# Reading a nanobody interface, mutation by mutation

The target is a DUF302 domain-containing protein from Hyellaceae.

Target sequence: MNSSLKFFLPILAISLASYGMNLQDNGLVTLASPYSVKETSDRLSAMIDEKSLTLFARIDHSKNAQNADLELNPTELLIFGNPQVGTPLMNCSITTAIDLPQKILVYQDEDRQTQIAYNQPEYLKQRHNIQGCDQVLDKVHTALKGIAEAATK

Starting nanobody, numbered sequentially along the chain: QVQLQESGGGLVQAGGSLRLSCAASGNLSSVVLMGWYRQAPGKEREFVAGIFRDGATLYADSVKGRFTISRDNAKNTVYLQMNSLKPEDTAVYYCAVHMSSDSYDGMLKKYWGQGTQVTVSS

Structure prediction before any mutation:
Amino acid sequence: MNSSLKFFLPILAISLASYGMNLQDNGLVTLASPYSVKETSDRLSAMIDEKSLTLFARIDHSKNAQNADLELNPTELLIFGNPQVGTPLMNCSITTAIDLPQKILVYQDEDRQTQIAYNQPEYLKQRHNIQGCDQVLDKVHTALKGIAEAATK
Amino acid sequence: QVQLQESGGGLVQAGGSLRLSCAASGNLSSVVLMGWYRQAPGKEREFVAGIFRDGATLYADSVKGRFTISRDNAKNTVYLQMNSLKPEDTAVYYCAVHMSSDSYDGMLKKYWGQGTQVTVSS
Repeated sequence: MNSSLKFFLPILAISLASYGMNLQDNGLVTLASPYSVKETSDRLSAMIDEKSLTLFARIDHSKNAQNADLELNPTELLIFGNPQVGTPLMNCSITTAIDLPQKILVYQDEDRQTQIAYNQPEYLKQRHNIQGCDQVLDKVHTALKGIAEAATK
Repeated sequence: QVQLQESGGGLVQAGGSLRLSCAASGNLSSVVLMGWYRQAPGKEREFVAGIFRDGATLYADSVKGRFTISRDNAKNTVYLQMNSLKPEDTAVYYCAVHMSSDSYDGMLKKYWGQGTQVTVSS
């Protein structure tokens, strides 16, 4: 019995098993969390405060859905920042203000895996035609990455 | 609700060591992070080290390799072992705890100790 399909081994065990940051086509960075959505959001909140950033809002979308008699997997949004970071970006392109303060989304995906997501700094650069602010964008990148990685250890 | 009592501060020569303790009391069922902050004269308060409920640790870059945070769950006490102390480590050291909340806004509650002075002479 001759099988000509033996050459197709799906290399499915690629990057996602590494628990590393994932770059998405839709402008999001994602990172898996081994914790629940609530615990991940609690840990992120502590890290935001640790970085001397202000947590402006914590929005529990799934609780809001439940209060409206709708269903949504656990989903929370953290909105945070400070003027020392946000103002330089807005001075480079004022329309950036529509995407500020920075946000981190924490959600349970369809496989019930907790995920963190945030806007890529390059997405913001492209969307707002930001010019001449690469140093500021690098600081934003470093802060978001550091907060996300510390909270998911 | 939560009370924090720091101890172990004092005067030490450069290169020396100190161990700070933070005893916590009250309802500790919802701890997220316990840690240490410091404030030198004329400077903003800054993070030093923290420990999550599951034992994962975090350090400011300025103290990595010299300071070690640890916890004794039986005593509800967090320790900061400070080795190879430098004059730049002189500050008031504060214990802090972040507590998970069921409040409508979901914000953590943060509690502070009163602070303990660490002075490192050259």

All structures and binding effects here are computed predictions, not measurements.

## Trial 1

Q: The binder's Arg53, in CDR2, forms a salt bridge with target Glu39, while nearby Ala56 grazes target Arg43. Would serine in place of Arg53 and valine in place of Ala56 help or hurt the interaction?

A: They are predicted to help, and this variant becomes the running best. Ser53 makes no lasting contact, but Val56 rests against target Lys153. The added nonpolar surface may outweigh the lost salt bridge, though neither mutation is tried alone.

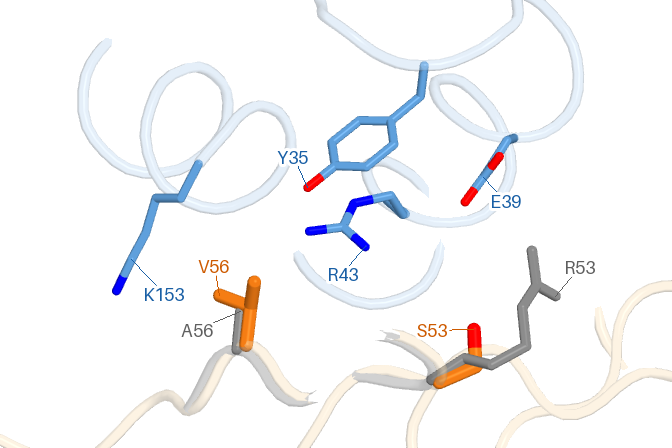
Serine at 53 and valine at 56 with target Tyr35, Glu39, Arg43 and Lys153; old side chains are gray, new ones orange and target residues blue. The close-ups each come from a single predicted structure, whose polar contacts are dashed; the discussion ignores those that don't recur across predictions.

## Trial 2

Q: Binder Val32, in CDR1, lies against the target's helical Asp42 and Arg43. Gly106, in CDR3, makes a backbone hydrogen bond to target Arg58. What happens to binding with tryptophan in place of both?

A: Predicted binding gets much weaker, and the binder has no reliable placement. Either large ring could crowd the interface, and replacing glycine also restricts the backbone.

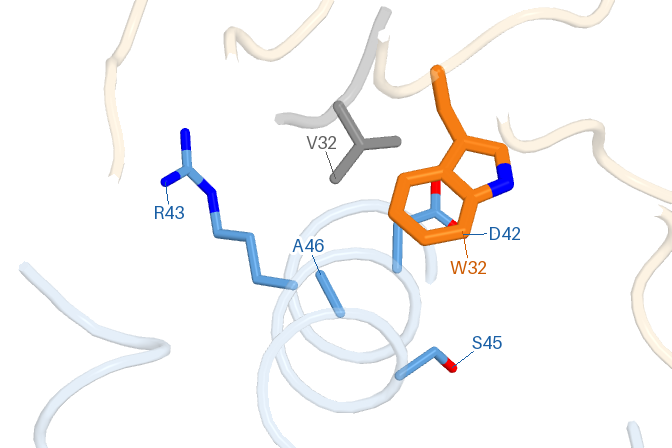
Tryptophan at 32 with target Asp42, Arg43, Ser45 and Ala46.

## Trial 3

Q: The binder's Lys110, in CDR3, lies along target Asp49 and forms a salt bridge with it. Does valine in place of Lys110 represent an improvement?

A: No, it is a predicted regression. Val110 only brushes Asp49, probably because it lacks both the reach and the positive charge that suit a carboxylate.

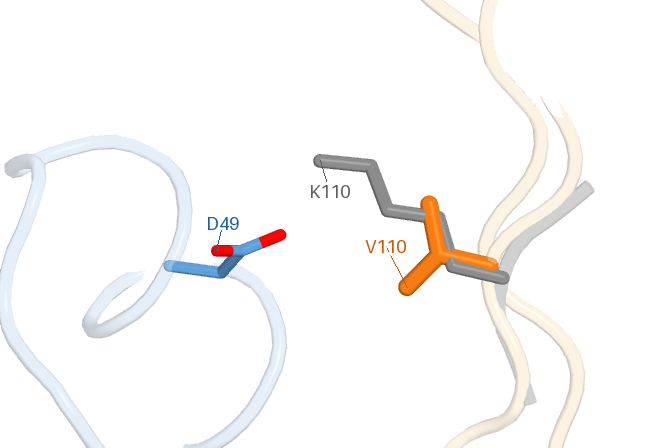
Valine at 110 with target Asp49.

## Trial 4

Q: Binder Asp105, in CDR3, makes only glancing contact with target Arg58. Will valine in place of Asp105 let the binder engage more strongly?

A: No, far less strongly in the prediction, which finds no dependable arrangement of the complex. So light a contact does not explain this. The aspartate may shape the loop or attract the arginine from a distance.

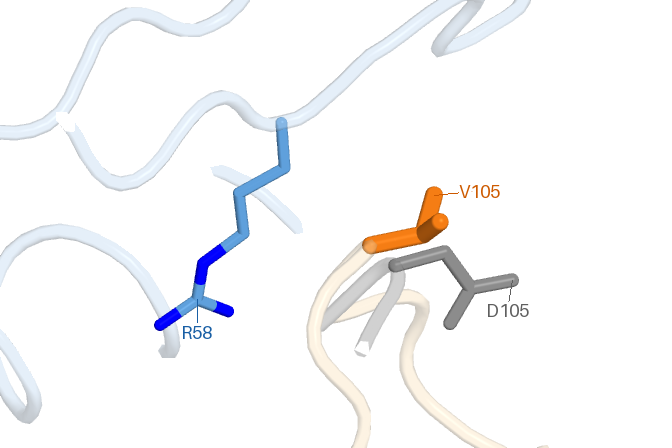
Valine at 105 with target Arg58.

## Trial 5

Q: The binder's Leu108, in CDR3, nestles against Asp42, Ser45 and Ala46 on the target helix. Weaker or stronger: the binder with tryptophan in place of Leu108?

A: Much weaker, as modelled, and where the binder sits becomes uncertain. Leucine appears to fit this patch snugly, leaving too little room for an indole ring.

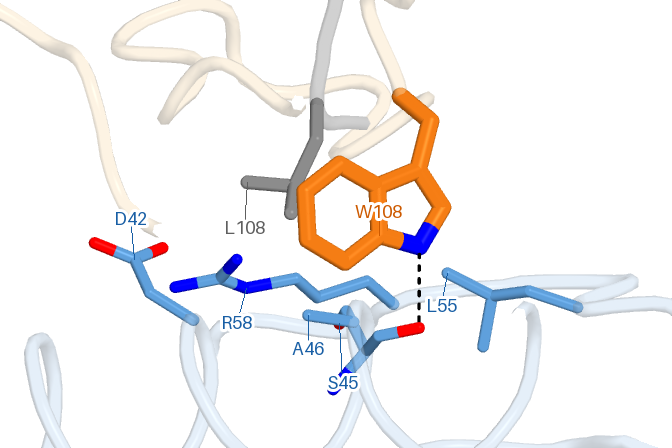
Tryptophan at 108 with target Asp42, Ser45, Ala46, Leu55 and Arg58.

## Trial 6

Q: Binder Leu33, in CDR1, touches target Ala46. Asp54, in CDR2, hydrogen-bonds to target Tyr35 and forms a salt bridge with Arg43. Is it neutral to put isoleucine in place of Leu33 and serine in place of Asp54?

A: No, it is predicted to be highly detrimental. Ile33 merely skims Ala46 and Glu50, Ser54 hardly reaches its two partners, and binder Thr57 loses a backbone hydrogen bond to target Lys153. Removing the carboxylate is a plausible cause, but the changed shape at 33 may contribute.

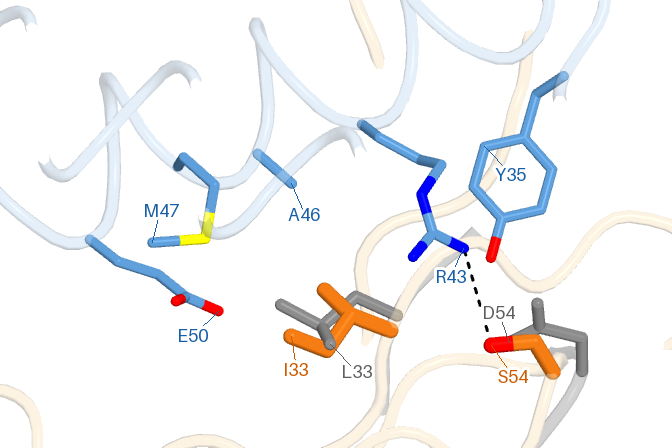
Serine at 54 and isoleucine at 33 with target Tyr35, Arg43, Ala46, Met47 and Glu50.

## Trial 7

Q: Binder Asp54 holds target Tyr35 and Arg43, and Ser100, in CDR3, hydrogen-bonds to target Lys38 and Asp42. Would phenylalanine in place of Asp54 and tryptophan in place of Ser100 help or hurt?

A: They hurt the predicted interaction badly, leaving no trustworthy model of the complex. Both put bulky rings where small polar groups meet charged partners, so either could be responsible.

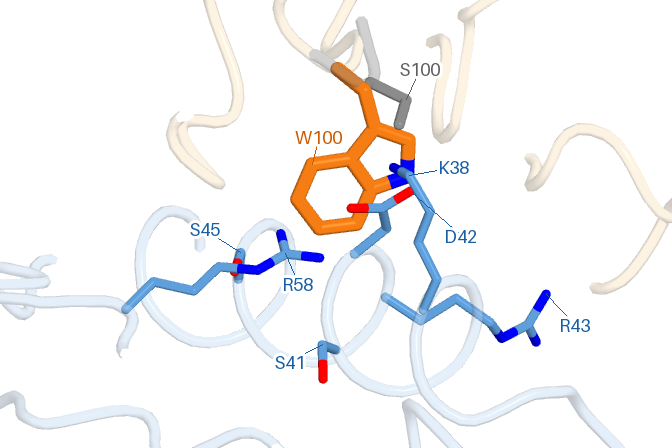
Tryptophan at 100, laid onto the earlier design's pose, with target Lys38, Ser41, Asp42, Arg43, Ser45 and Arg58.

## Trial 8

Q: Binder Asp54 still pairs with target Tyr35 and Arg43. What happens to binding if we go with tyrosine in place of Asp54, on its own?

A: Computed binding gets far weaker, with no settled position for the binder. Tyrosine can hydrogen-bond, but it is large and uncharged. Together with the serine and phenylalanine variants, this suggests that the site needs a compact, negative side chain.

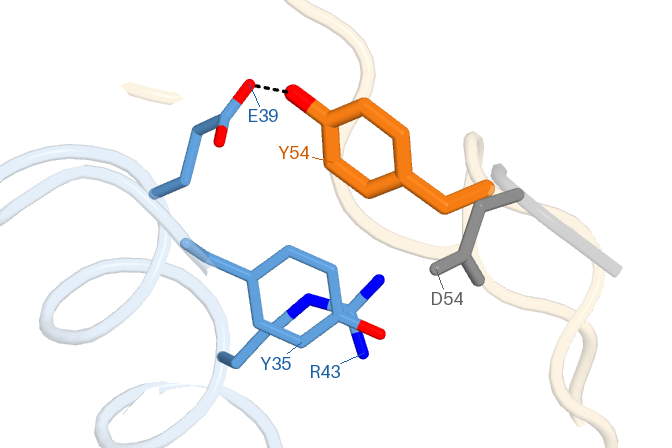
Tyrosine at 54 with target Tyr35, Glu39 and Arg43.

## Trial 9

Q: The binder's Leu58, in CDR2, leans on target Met47, Ala150 and Lys153. Does aspartate in place of Leu58 represent an improvement?

A: Yes, a predicted improvement, and it joins the running best. The contacts do not explain why: Asp58 gives up the nonpolar contacts and sits close to target Glu50, which carries the same charge. Longer-range attraction to target lysines is possible, but no salt bridge appears.

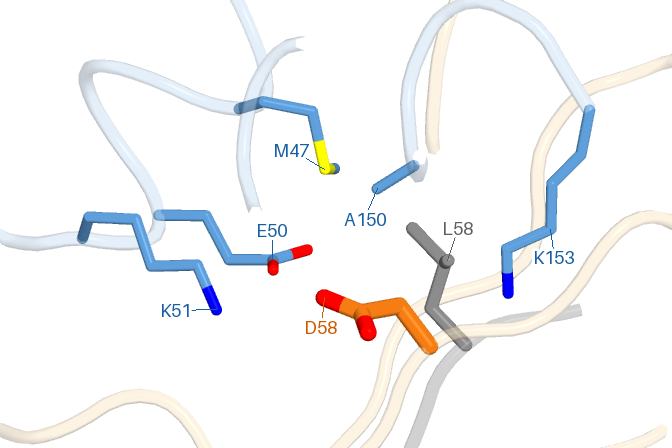
Aspartate at 58 with target Met47, Glu50, Lys51, Ala150 and Lys153.

## Trial 10

Q: Binder Gly106 bonds through its backbone to target Arg58, and Leu108 covers target Asp42, Ser45 and Ala46. Will valine in place of Gly106 and aspartate in place of Leu108 let the binder engage more strongly?

A: No, it is expected to engage far less strongly, and it cannot be placed with confidence. Asp108 would bring negative charge up to Asp42, while branched Val106 could distort the loop. Their effects cannot be separated here.

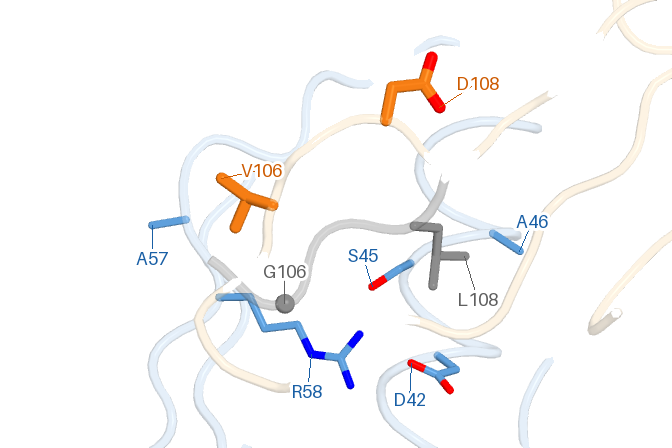
Aspartate at 108 and valine at 106, laid onto the earlier design's pose, with target Asp42, Ser45, Ala46, Ala57 and Arg58.

## Trial 11

Q: Binder His98, in CDR3, touches target Ala46 and Asp49 and hydrogen-bonds to the latter. Gly106 has its backbone bond to target Arg58. Weaker or stronger: the binder with arginine in place of His98 and tyrosine in place of Gly106?

A: Much weaker by prediction, despite attractive new contacts. Arg98 forms a salt bridge with Asp49. Tyr106 keeps the backbone bond, lies against Arg58 and target Asp60, and hydrogen-bonds to Asp60. Binder Ser101 also gains a backbone bond to target Lys38.

However, position 98 leaves Ala46, and binder Lys110 no longer lies snugly along Asp49. Those losses, or strain from replacing glycine, may outweigh the gains.

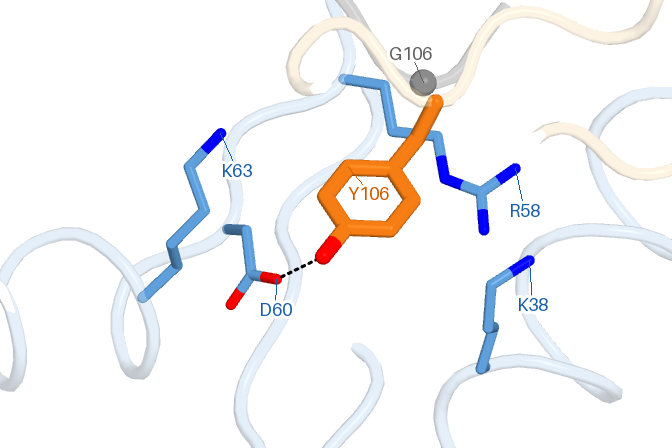
Tyrosine at 106 with target Lys38, Arg58, Asp60 and Lys63.

## Trial 12

Q: Binder Asp58 sits near target Glu50, and Leu108 meets target Asp42, Ser45 and Ala46. Is it neutral to put leucine in place of Asp58 and isoleucine in place of Leu108?

A: No, the modelled effect is detrimental. Leu58 regains target Met47, Ala150 and Lys153, and Ile108 touches the same residues as before. Undoing the gain of trial 9 could account for the decline, so isoleucine's share is unclear.

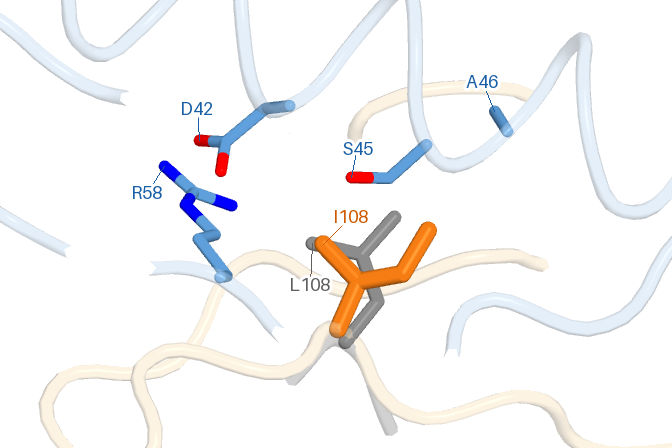
Isoleucine at 108 with target Asp42, Ser45, Ala46 and Arg58.

## Trial 13

Q: Binder His98 contacts target Ala46 and hydrogen-bonds to Asp49, while Tyr104, also in CDR3, has no consistent target partner. Would phenylalanine in place of His98 and proline in place of Tyr104 help or hurt?

A: They help in the prediction, and both enter the running best. Phe98 stays against Ala46 and Asp49 without the hydrogen bond, and Asp49 now accepts one from the binder's framework Tyr37. Pro104 stays off the target. Binder Ser101 gains a backbone bond to target Lys38 as Ser100 loses its bond there, and Lys110 keeps its salt bridge with less close contact.

A nonpolar ring may suit Ala46, and proline may stiffen the loop, but neither can be credited alone.

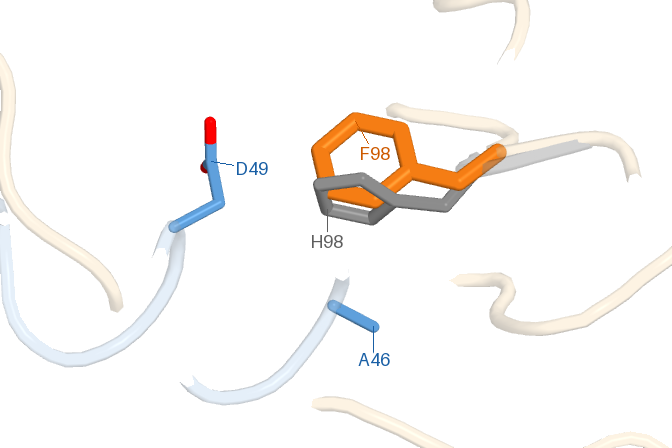
Phenylalanine at 98 with target Ala46 and Asp49.

## Trial 14

Q: Binder Phe98 now spans target Ala46 and Asp49, and Asp105 lightly touches target Arg58. What happens to binding with threonine in place of Phe98 and serine in place of Asp105?

A: Predicted binding gets weaker. Thr98 only grazes Ala46, while Ser105 still brushes Arg58. Binder Leu33 picks up target Met47, and the bond to target Lys38 shifts from Ser101 back to Ser100. Losing the ring's coverage, the charge at 105, or both could explain the result.

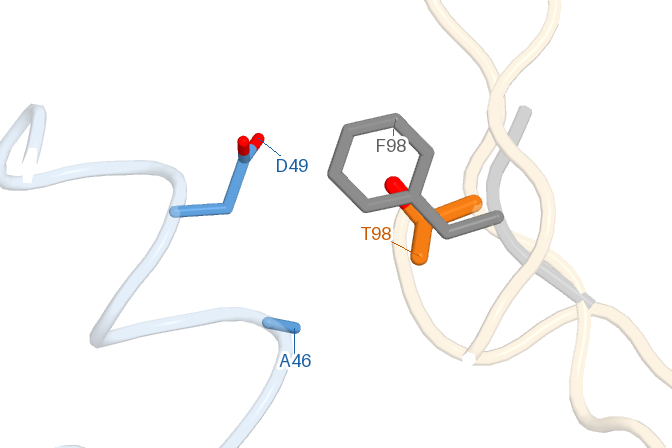
Threonine at 98 with target Ala46 and Asp49.

## Trial 15

Q: Binder Asp105 skirts target Arg58, and Leu108 rests on target Asp42, Ser45 and Ala46. Do asparagine in place of Asp105 and isoleucine in place of Leu108 represent an improvement?

A: No, a computed regression. Both keep the same partners, but neighboring binder Met107 loses touch with target Ala57. Removing a charge or moving a side-chain branch may be enough to shift this loop.

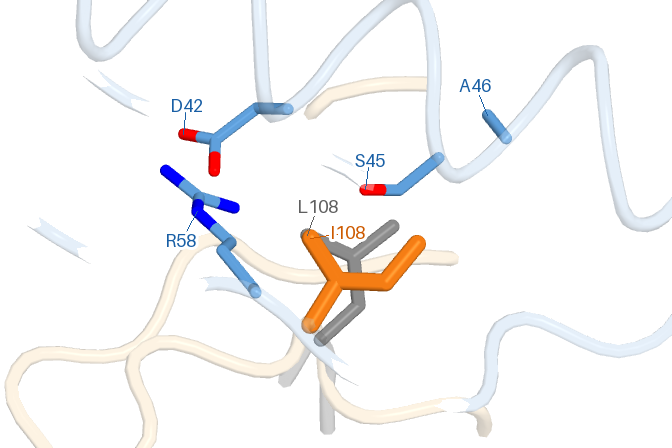
Isoleucine at 108 with target Asp42, Ser45, Ala46 and Arg58.

## Trial 16

Q: The backbone of binder Ser101, in CDR3, hydrogen-bonds to target Lys38. Will tyrosine in place of Ser101 let the binder engage more strongly?

A: No, less strongly, as predicted. Tyr101 finds no stable contact, although Ser100 regains its bond to Lys38. A larger side chain can apparently disturb even a bond made by the backbone, perhaps by reshaping the loop.

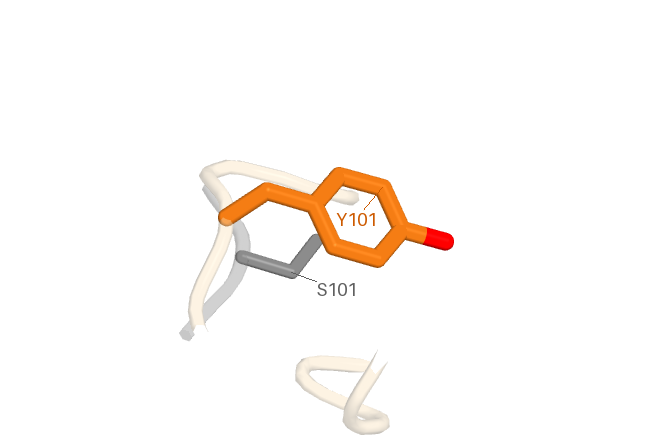
Tyrosine at 101, with no target residue close enough to be drawn.

## Trial 17

Q: Binder Met107, in CDR3, lies against Leu55 and Ala57 on a target strand. Weaker or stronger: the binder with arginine in place of Met107?

A: Neither; predicted binding is about the same, and the running best keeps methionine. Arg107 still touches Leu55 and hydrogen-bonds to the backbone of target Leu55 and Phe56. These bonds may offset the lost contact with Ala57.

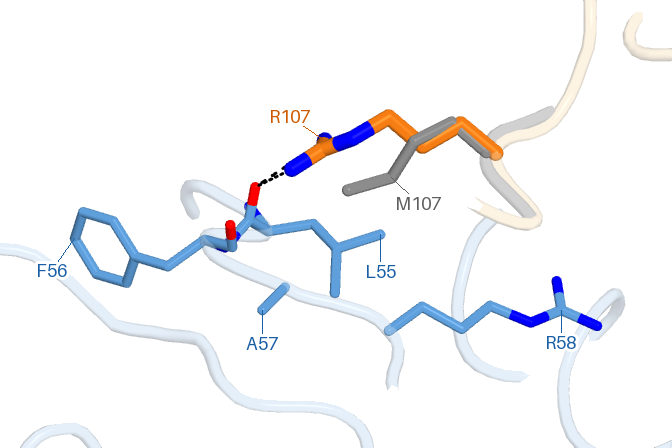
Arginine at 107 with target Leu55, Phe56, Ala57 and Arg58.

## What this target wants

The best design overall comes from trial 13 and carries Ser53, Val56, Asp58, Phe98 and Pro104. It is predicted to bind far better than the starting nanobody, with a confidently modelled interface.

Final sequence: QVQLQESGGGLVQAGGSLRLSCAASGNLSSVVLMGWYRQAPGKEREFVAGIFSDGVTDYADSVKGRFTISRDNAKNTVYLQMNSLKPEDTAVYYCAVFMSSDSPDGMLKKYWGQGTQVTVSS

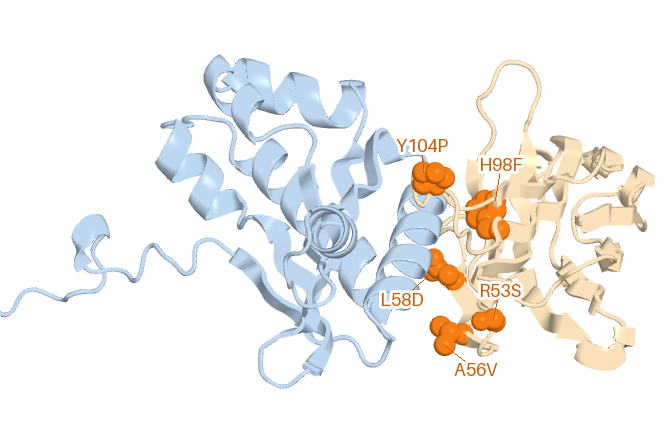
The final complex, with the target pale blue, the binder pale orange and side chains that differ from the start as orange spheres.

The predictions favor a close, largely nonpolar fit over the target helix from Asp42 to Glu50, supplied by binder Val32, Leu33, Phe47, Phe52, Phe98 and Leu108. Leucine at 108 and an aromatic ring at 98 are the preferred choices, although Phe47 and Phe52 are untested.

Around that patch, the models favor matched polar partners: binder Asp54 for target Tyr35 and Arg43, and binder Lys110 and Tyr37 for target Asp49. Small serines at 100 and 101 serve target Asp42 and Lys38. Along the target strand, they favor keeping binder Asp105 and Gly106 near Arg58, while position 107 accepts either methionine or arginine. At the CDR2 edge, Val56 meets target Lys153, and aspartate is preferred to leucine at 58 for reasons the contacts leave open.

The predictions argue against large rings at binder positions 54, 101 and 108, and against removing the charges at 54, 105 and 110. Bulk at 32, 100 and 106 is also suspect, though it is only tried alongside other mutations.